Researcher: The site on this small auxin up regulated protein, from a flowering plant, mixes greasy side chains with polar groups along a helix, strands and loops. An antibody Fv has to cover the former without leaving the latter short of hydrogen bonds.

The target is MPVPDVQKGYLAVYVGKETDMKRFVIPVSYLNQSIFQELLRQAEEEYGFDHPMGGLSIPCSKDSFINLIARLNSL

The starting Fv is VH: EVQLVQSGAEVKKPGESLKISCKGSGYSFTSYFIGWVRQMPGEGLEWLGIIDPEYSQKKYSPSFQGQVTISVDKSINTAYLHWSSLKASDTAMYFCARVLHDFDDDGYLTRTFDPWGQGTLVTVSS VL: EIQMTQSPSTLSASVGDRVTITCRASQSIVNALAWYQQKPGKAPKLLIYKGSTLQSGVPSRFSASGSGTEFTLTISGLQPDDFATYYCQQGFSALLAFGQGTKVEIK

Backbone model:
Amino acid sequence: MPVPDVQKGYLAVYVGKETDMKRFVIPVSYLNQSIFQELLRQAEEEYGFDHPMGGLSIPCSKDSFINLIARLNSL
Amino acid sequence: EVQLVQSGAEVKKPGESLKISCKGSGYSFTSYFIGWVRQMPGEGLEWLGIIDPEYSQKKYSPSFQGQVTISVDKSINTAYLHWSSLKASDTAMYFCARVLHDFDDDGYLTRTFDPWGQGTLVTVSS
Amino acid sequence: EIQMTQSPSTLSASVGDRVTITCRASQSIVNALAWYQQKPGKAPKLLIYKGSTLQSGVPSRFSASGSGTEFTLTISGLQPDDFATYYCQQGFSALLAFGQGTKVEIK
């Protein structure tokens, strides 16, 4: 199925664990933020090679992600 | 119960400084942003700015940039709106409100105000 | 900045009427629209968020629809308690904005 429409300058990110993933749409510029990169690095380190490499799937808690995004949007 | 309680009404003269407060209770204060909204007599709601109480990061409406200062003292769960030199045109009701971040069904971030403080009437006259 | 335009500015209605208020955004805000009710001398009260989700405790006669740039608030069967001023607010951008308001008056 094609990805739902995403506003220009945004991308879809899937957050959570294998059986409980939730879709978020965030500004592309967040990929350049050190706080976001640190989240991705910690997630990869914790889950090892089993982490999906071909997409922006982030194995962290939804509450942690929401809190991070709220703060990034204030910039 | 989640509450925002604002400081009392103020009557000031042009040129005076003023700092009004908004104290949050019943929730984790640093987990939510605080917004400030102005309502001039007989007029609509105007957004002034928001602040992240955890890191003191703030964003102002371009119309109000440089006219007021938003700040927070997270040790006492209180946000502030500050004028260094009041003008008669600053006469208005000022509300604080908690900013709720949520996500719509498509995954986009949304921002709403809930709850609101009771308002602080500021009157600036010669 | 995203500009929000409400219409009408004022409407007169009777108890029992169905009223509709519109709000237009200058660019797409997807579903990031909230509606507030304000009575004189009081703080605004959240009615609807995420475009159409009714806040807890708000009567079911309030409903809302729309996405993108066009949004409506509908009150079906207007009650005495509903005479107030209504504001839309976009929350898509961190540069938040309100519509100019719609005053609902008794006819």

Modeller: Every structure and outcome here is a prediction, and none is measured. Numbering runs sequentially along each chain. Antibody residues are marked heavy or light, and the rest belong to the target.

Researcher: Heavy Y55 rests on R71, heavy H101 on A70, and heavy F103 on F24, I66 and I69. Is it true that heavy Y55R + H101L + F103Y would leave binding unaffected?

Modeller: Yes, predicted binding is essentially unaffected. The variant's position on the target is uncertain, and opposing effects could cancel. The starting design remains the parent sequence.

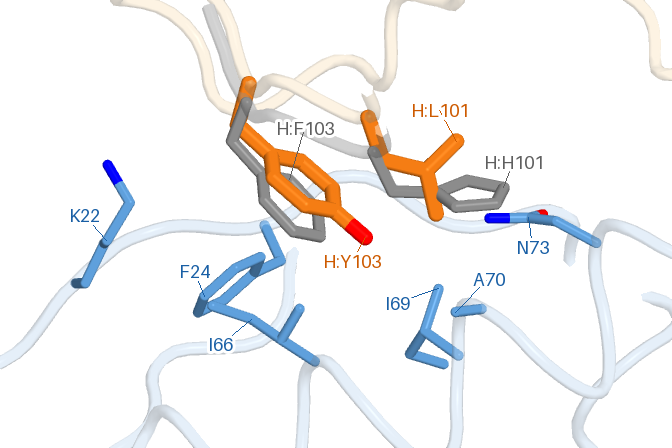
Heavy F103Y and H101L near F24, I66, I69 and A70, with old side chains gray, new ones orange and target residues blue. Each close-up shows one of several predicted models, with close polar atoms joined by dashes; only those that persist from model to model count as bonds in the text.

Researcher: Heavy Y108, in CDR-H3, hydrogen-bonds to the Q7 backbone and lies against Q7, Y10 and V25. Does heavy Y108N make a weaker binder?

Modeller: Yes, it is predicted to be weaker, so it is dropped. No reliable pose emerges, but asparagine is probably too short and polar to replace the ring.

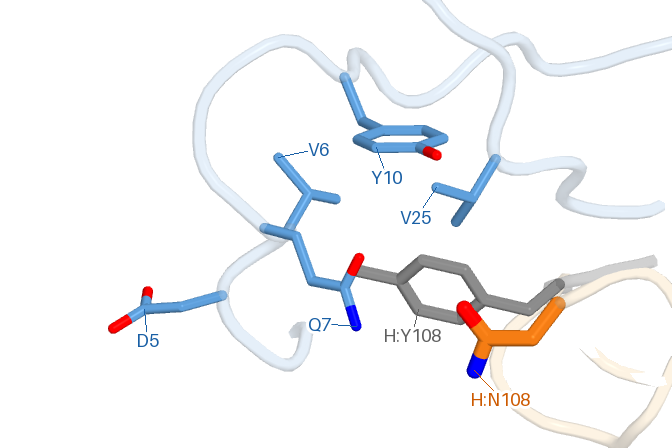
Heavy Y108N beside Q7, Y10 and V25.

Researcher: Heavy L109 grazes I69, while light S28, like heavy Y108, hydrogen-bonds to Q7. Should heavy Y108D + heavy L109W + light S28P go into affinity maturation?

Modeller: No, the set seems to undermine predicted binding. The pose is unresolved and no edit is isolated, though removing both hydrogen-bond partners of Q7 could be costly.

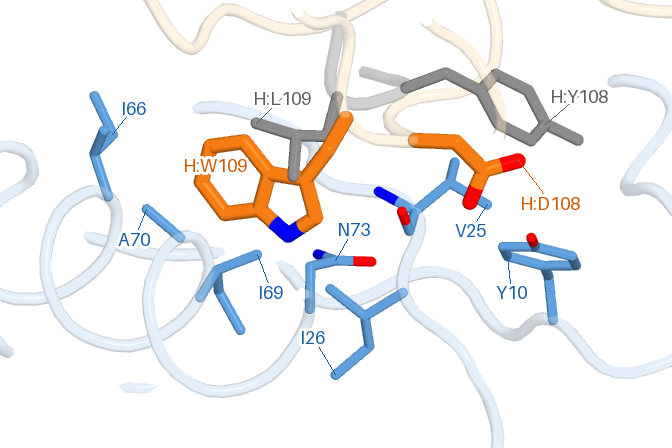
Heavy L109W and Y108D, laid onto the parent sequence's pose, near Y10, V25, I69 and N73.

Researcher: Heavy F33 covers A70, R71 and S74, heavy G107 pairs backbone to backbone with V25, and heavy Y108 reaches Q7. What would you expect from heavy F33Y + G107K + Y108F?

Modeller: Expect weaker binding, likely, so the parent sequence stands. There is no dependable pose. Lysine might disturb the backbone pairing, and phenylalanine lacks tyrosine's hydroxyl, but these effects cannot be separated.

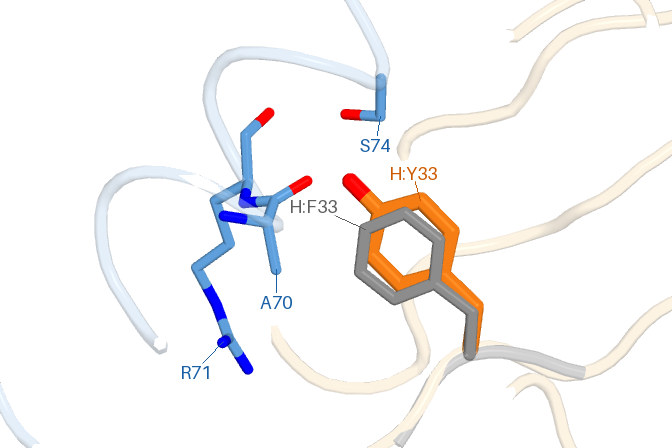
Heavy F33Y, laid onto the parent sequence's pose, near A70, R71 and S74.

Researcher: Heavy H101 sits against A70 on the helix. Is heavy H101D harmful or helpful?

Modeller: Helpful, with a large predicted gain, and this becomes the parent sequence. The aspartate only brushes A70. Heavy Q57 trades its hydrogen bond to S74 for one to the R71 backbone and meets L75, while heavy K59 settles against S74. R71 loses its salt bridge with heavy D52 and its contact with heavy E54. The aspartate's own contacts do not explain the gain; perhaps it lets the loops reseat.

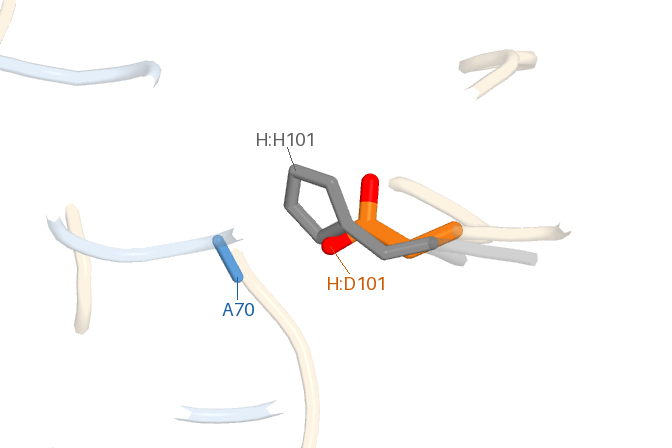
Heavy H101D beside A70.

Researcher: Heavy K58, in CDR-H2, only skims S74. Is it true that heavy K58T would leave binding unaffected?

Modeller: Yes, predicted binding is about the same, and the edit is not kept. Threonine skims S74 too, suggesting this side chain matters little.

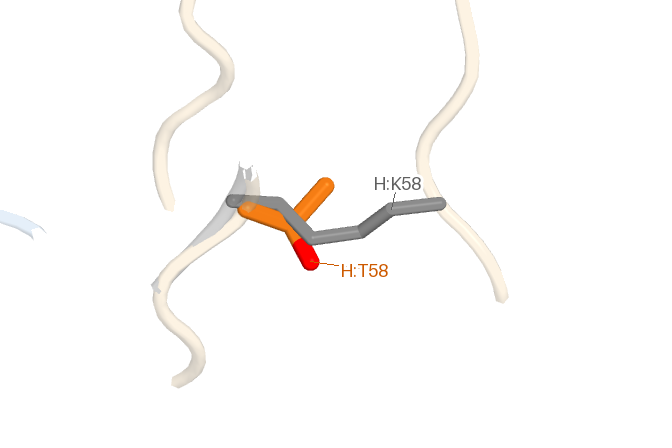
Heavy K58T, with no target residue close enough to draw.

Researcher: Heavy F33 now contacts A70 and S74, heavy K58 skims S74, and heavy L109 leans on N73. Does heavy F33W + K58T + L109F make a weaker binder?

Modeller: No, a stronger one in the prediction, and all three edits are carried forward. Heavy W33 lies on R71 and S74, and heavy F109 spans I69, A70 and N73. The contacts of heavy Q57 with L75, light V30 with Q7 and light A94 with N73 lapse. Since heavy K58T was neutral alone, one or both larger aromatics probably help by covering more helix.

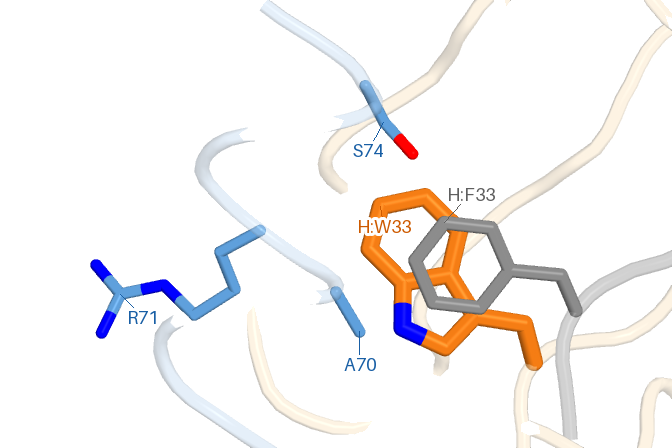
Heavy F33W against A70, R71 and S74.

Researcher: Heavy R111 hydrogen-bonds to N73 and S74. Should heavy R111Q go into affinity maturation?

Modeller: No, predicted binding falls. Glutamine holds N73 but loses S74, although light A94 returns to N73. Arginine's length and multiple donors probably let it bridge both residues.

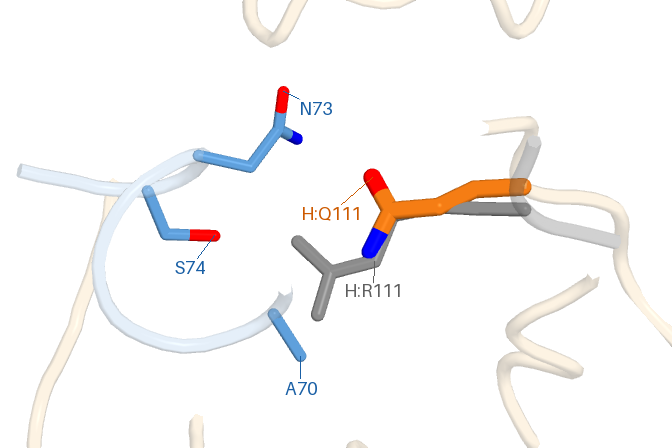
Heavy R111Q near A70, N73 and S74.

Researcher: What would you expect if heavy R111Y replaced that same bridging arginine?

Modeller: Expect much weaker binding, so arginine stays. The variant cannot be placed reliably, but a rigid ring with one hydroxyl seems a poor substitute for a flexible, charged donor.

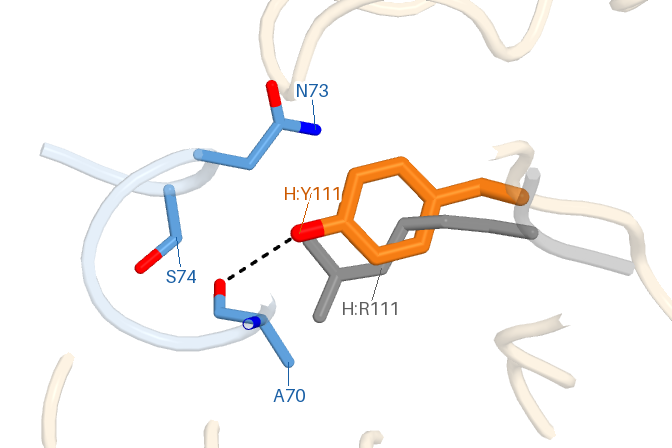
Heavy R111Y near A70, N73 and S74.

Researcher: Heavy S31 grazes N67, heavy Y108 covers Q7, Y10 and V25, and heavy F109 covers I69, A70 and N73. Is heavy S31I + Y108N + F109L harmful or helpful?

Modeller: Harmful, with a large predicted loss, and the set is discarded. No trustworthy pose results. Heavy Y108N was unfavorable alone, and removing a second ring may compound that.

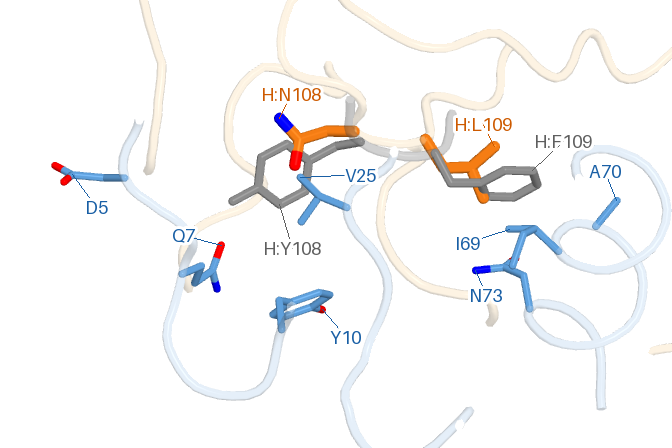
Heavy Y108N and F109L near Q7, Y10, V25, I69, A70 and N73.

Researcher: Heavy D52 now just brushes R71, light V30 brushes Q7, and heavy Y108 still bonds to the Q7 backbone. Is it true that heavy D52G + heavy Y108L + light V30T would leave binding unaffected?

Modeller: No, predicted binding drops, so the parent sequence stands. Leucine keeps Y10 and V25 but loses Q7, and the glycine and threonine make no lasting contact. Light A94 gains N73, but heavy D106 loses its backbone bond to R23, light S28 its bond to Q7, and light F92 its contact with Y10. This side of the interface seems to loosen, though no single edit can be blamed.

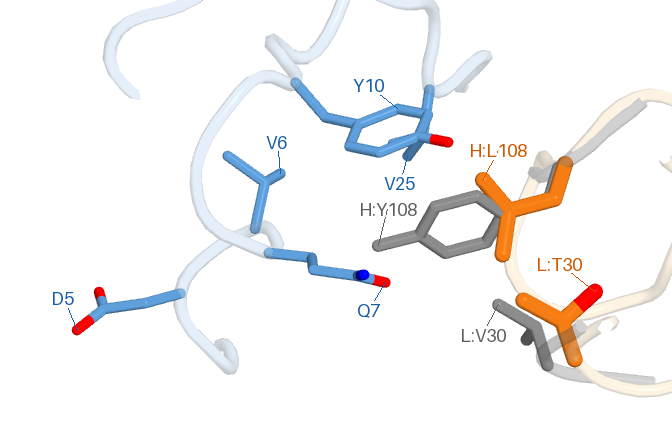
Heavy Y108L and light V30T near Q7, Y10 and V25.

Researcher: Heavy Y55 rests on R71, while heavy D104 and heavy T110 make no lasting target contact. Does heavy Y55L + D104I + T110V make a weaker binder?

Modeller: No, it is predicted to be stronger and becomes the parent sequence. Leucine still rests on R71, and the other two remain off the target. Heavy Q57 adds a bond to the S74 backbone, heavy F103 reaches F65, and light A94 regains N73. The edits may act indirectly through loop shape, and their shares are unknown.

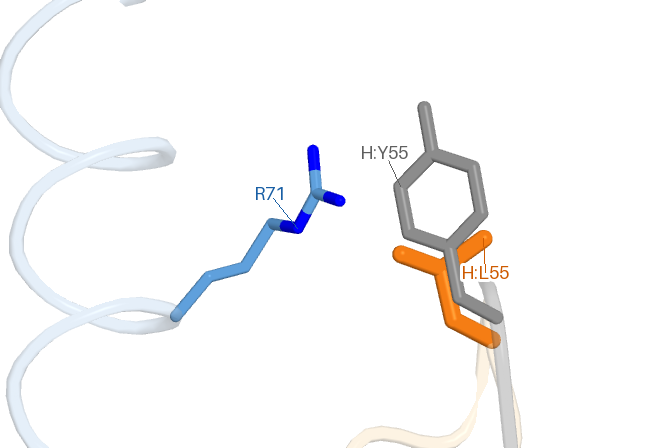
Heavy Y55L against R71.

Researcher: Heavy F109 spans I69, A70 and N73. Should heavy F109L, on its own, go into affinity maturation?

Modeller: No, it greatly undermines predicted binding. Leucine touches only N73. Heavy Q57 gains contact with R71, but heavy F103 loses F65 and heavy R111 its bond to N73. The broad ring apparently both covers the helix and steadies its neighbors.

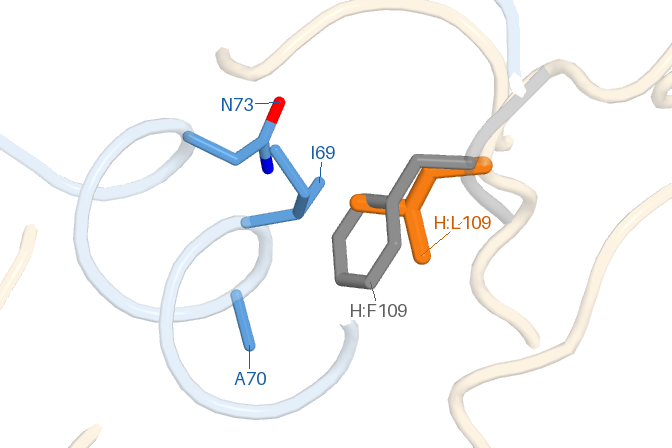
Heavy F109L beside I69, A70 and N73.

Researcher: Heavy Y108 still ties together Q7, Y10 and V25. What would you expect from heavy Y108T?

Modeller: Expect far weaker binding, so tyrosine stays. Threonine hardly reaches V25, light S28 loses its bond to Q7, and heavy F103 loses F65. A hydroxyl seems insufficient without the ring's reach and surface.

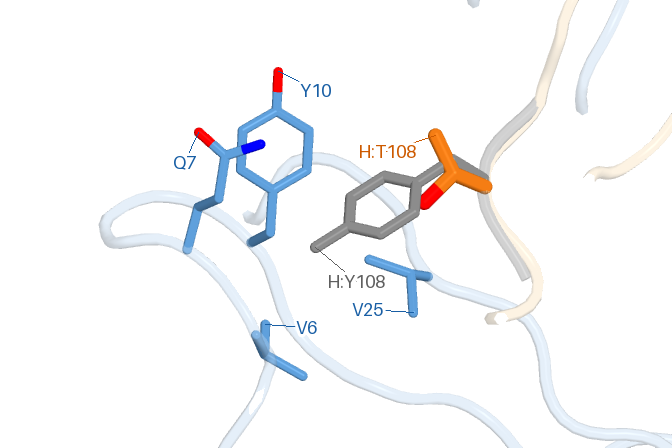
Heavy Y108T near Q7, Y10 and V25.

Researcher: Heavy D101 only brushes I66 and A70. Is heavy D101Y harmful or helpful?

Modeller: Harmful, by a wide predicted margin, so aspartate stays. Tyrosine presses on A70, heavy T30 bonds to R71, and heavy W33 gains N73 and a bond to the A70 backbone. However, heavy Q57 loses both backbone bonds and heavy F103 loses F65. As with histidine, a ring here may seat the helix less favorably.

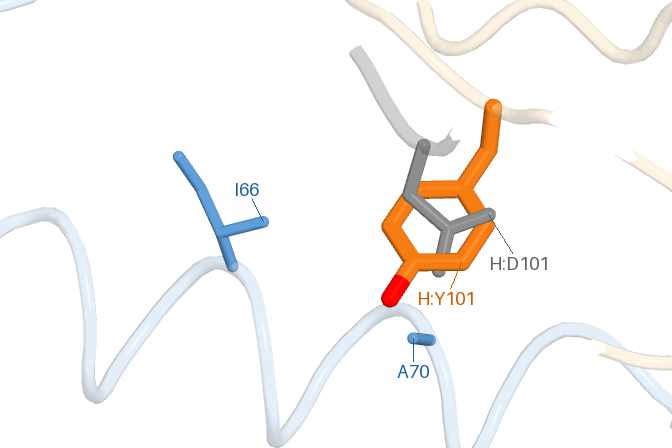
Heavy D101Y near I66 and A70.

Researcher: Which design comes out best, and what does this target want?

Modeller: It carries heavy F33W + Y55L + K58T + H101D + D104I + L109F + T110V. It is predicted to bind far better than the start, with a confidently modelled interface.

Its sequence is VH: EVQLVQSGAEVKKPGESLKISCKGSGYSFTSYWIGWVRQMPGEGLEWLGIIDPELSQTKYSPSFQGQVTISVDKSINTAYLHWSSLKASDTAMYFCARVLDDFIDDGYFVRTFDPWGQGTLVTVSS VL: EIQMTQSPSTLSASVGDRVTITCRASQSIVNALAWYQQKPGKAPKLLIYKGSTLQSGVPSRFSASGSGTEFTLTISGLQPDDFATYYCQQGFSALLAFGQGTKVEIK

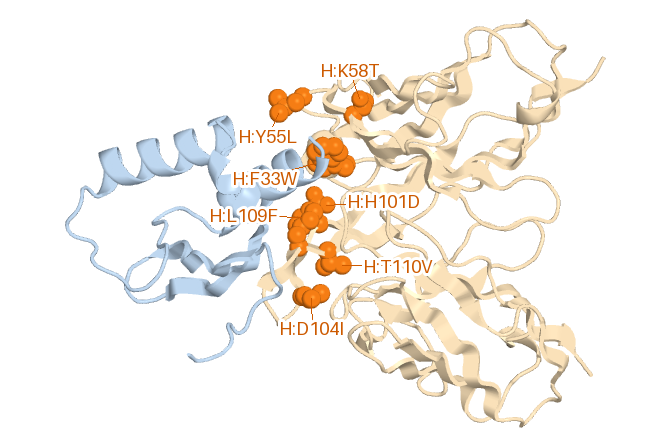
The whole final complex, with the target pale blue, the binder pale orange and side chains that differ from the start as orange spheres.

Modeller: The predictions favor an aromatic CDR-H3, with tyrosine at heavy 108 across Q7, Y10 and V25, and phenylalanine at heavy 109 across I69, A70 and N73. They also favor arginine at heavy 111, bridging N73 and S74, and a small, acidic aspartate at heavy 101.

Other contacts are modelled but never tested singly. Heavy F103 fills the hydrophobic patch of F24, F65, I66 and I69, and heavy W33 and L55 lie against R71. Heavy Q57 and K59 hydrogen-bond to backbone around the helix end, and the backbones of heavy D106 and G107 hold the strand at R23 and V25. Light S28, F92 and A94 meet Q7, Y10 and N73.

The predictions argue against shrinking heavy 108 or 109, replacing the arginine at heavy 111, or putting a ring at heavy 101, even where it adds contacts.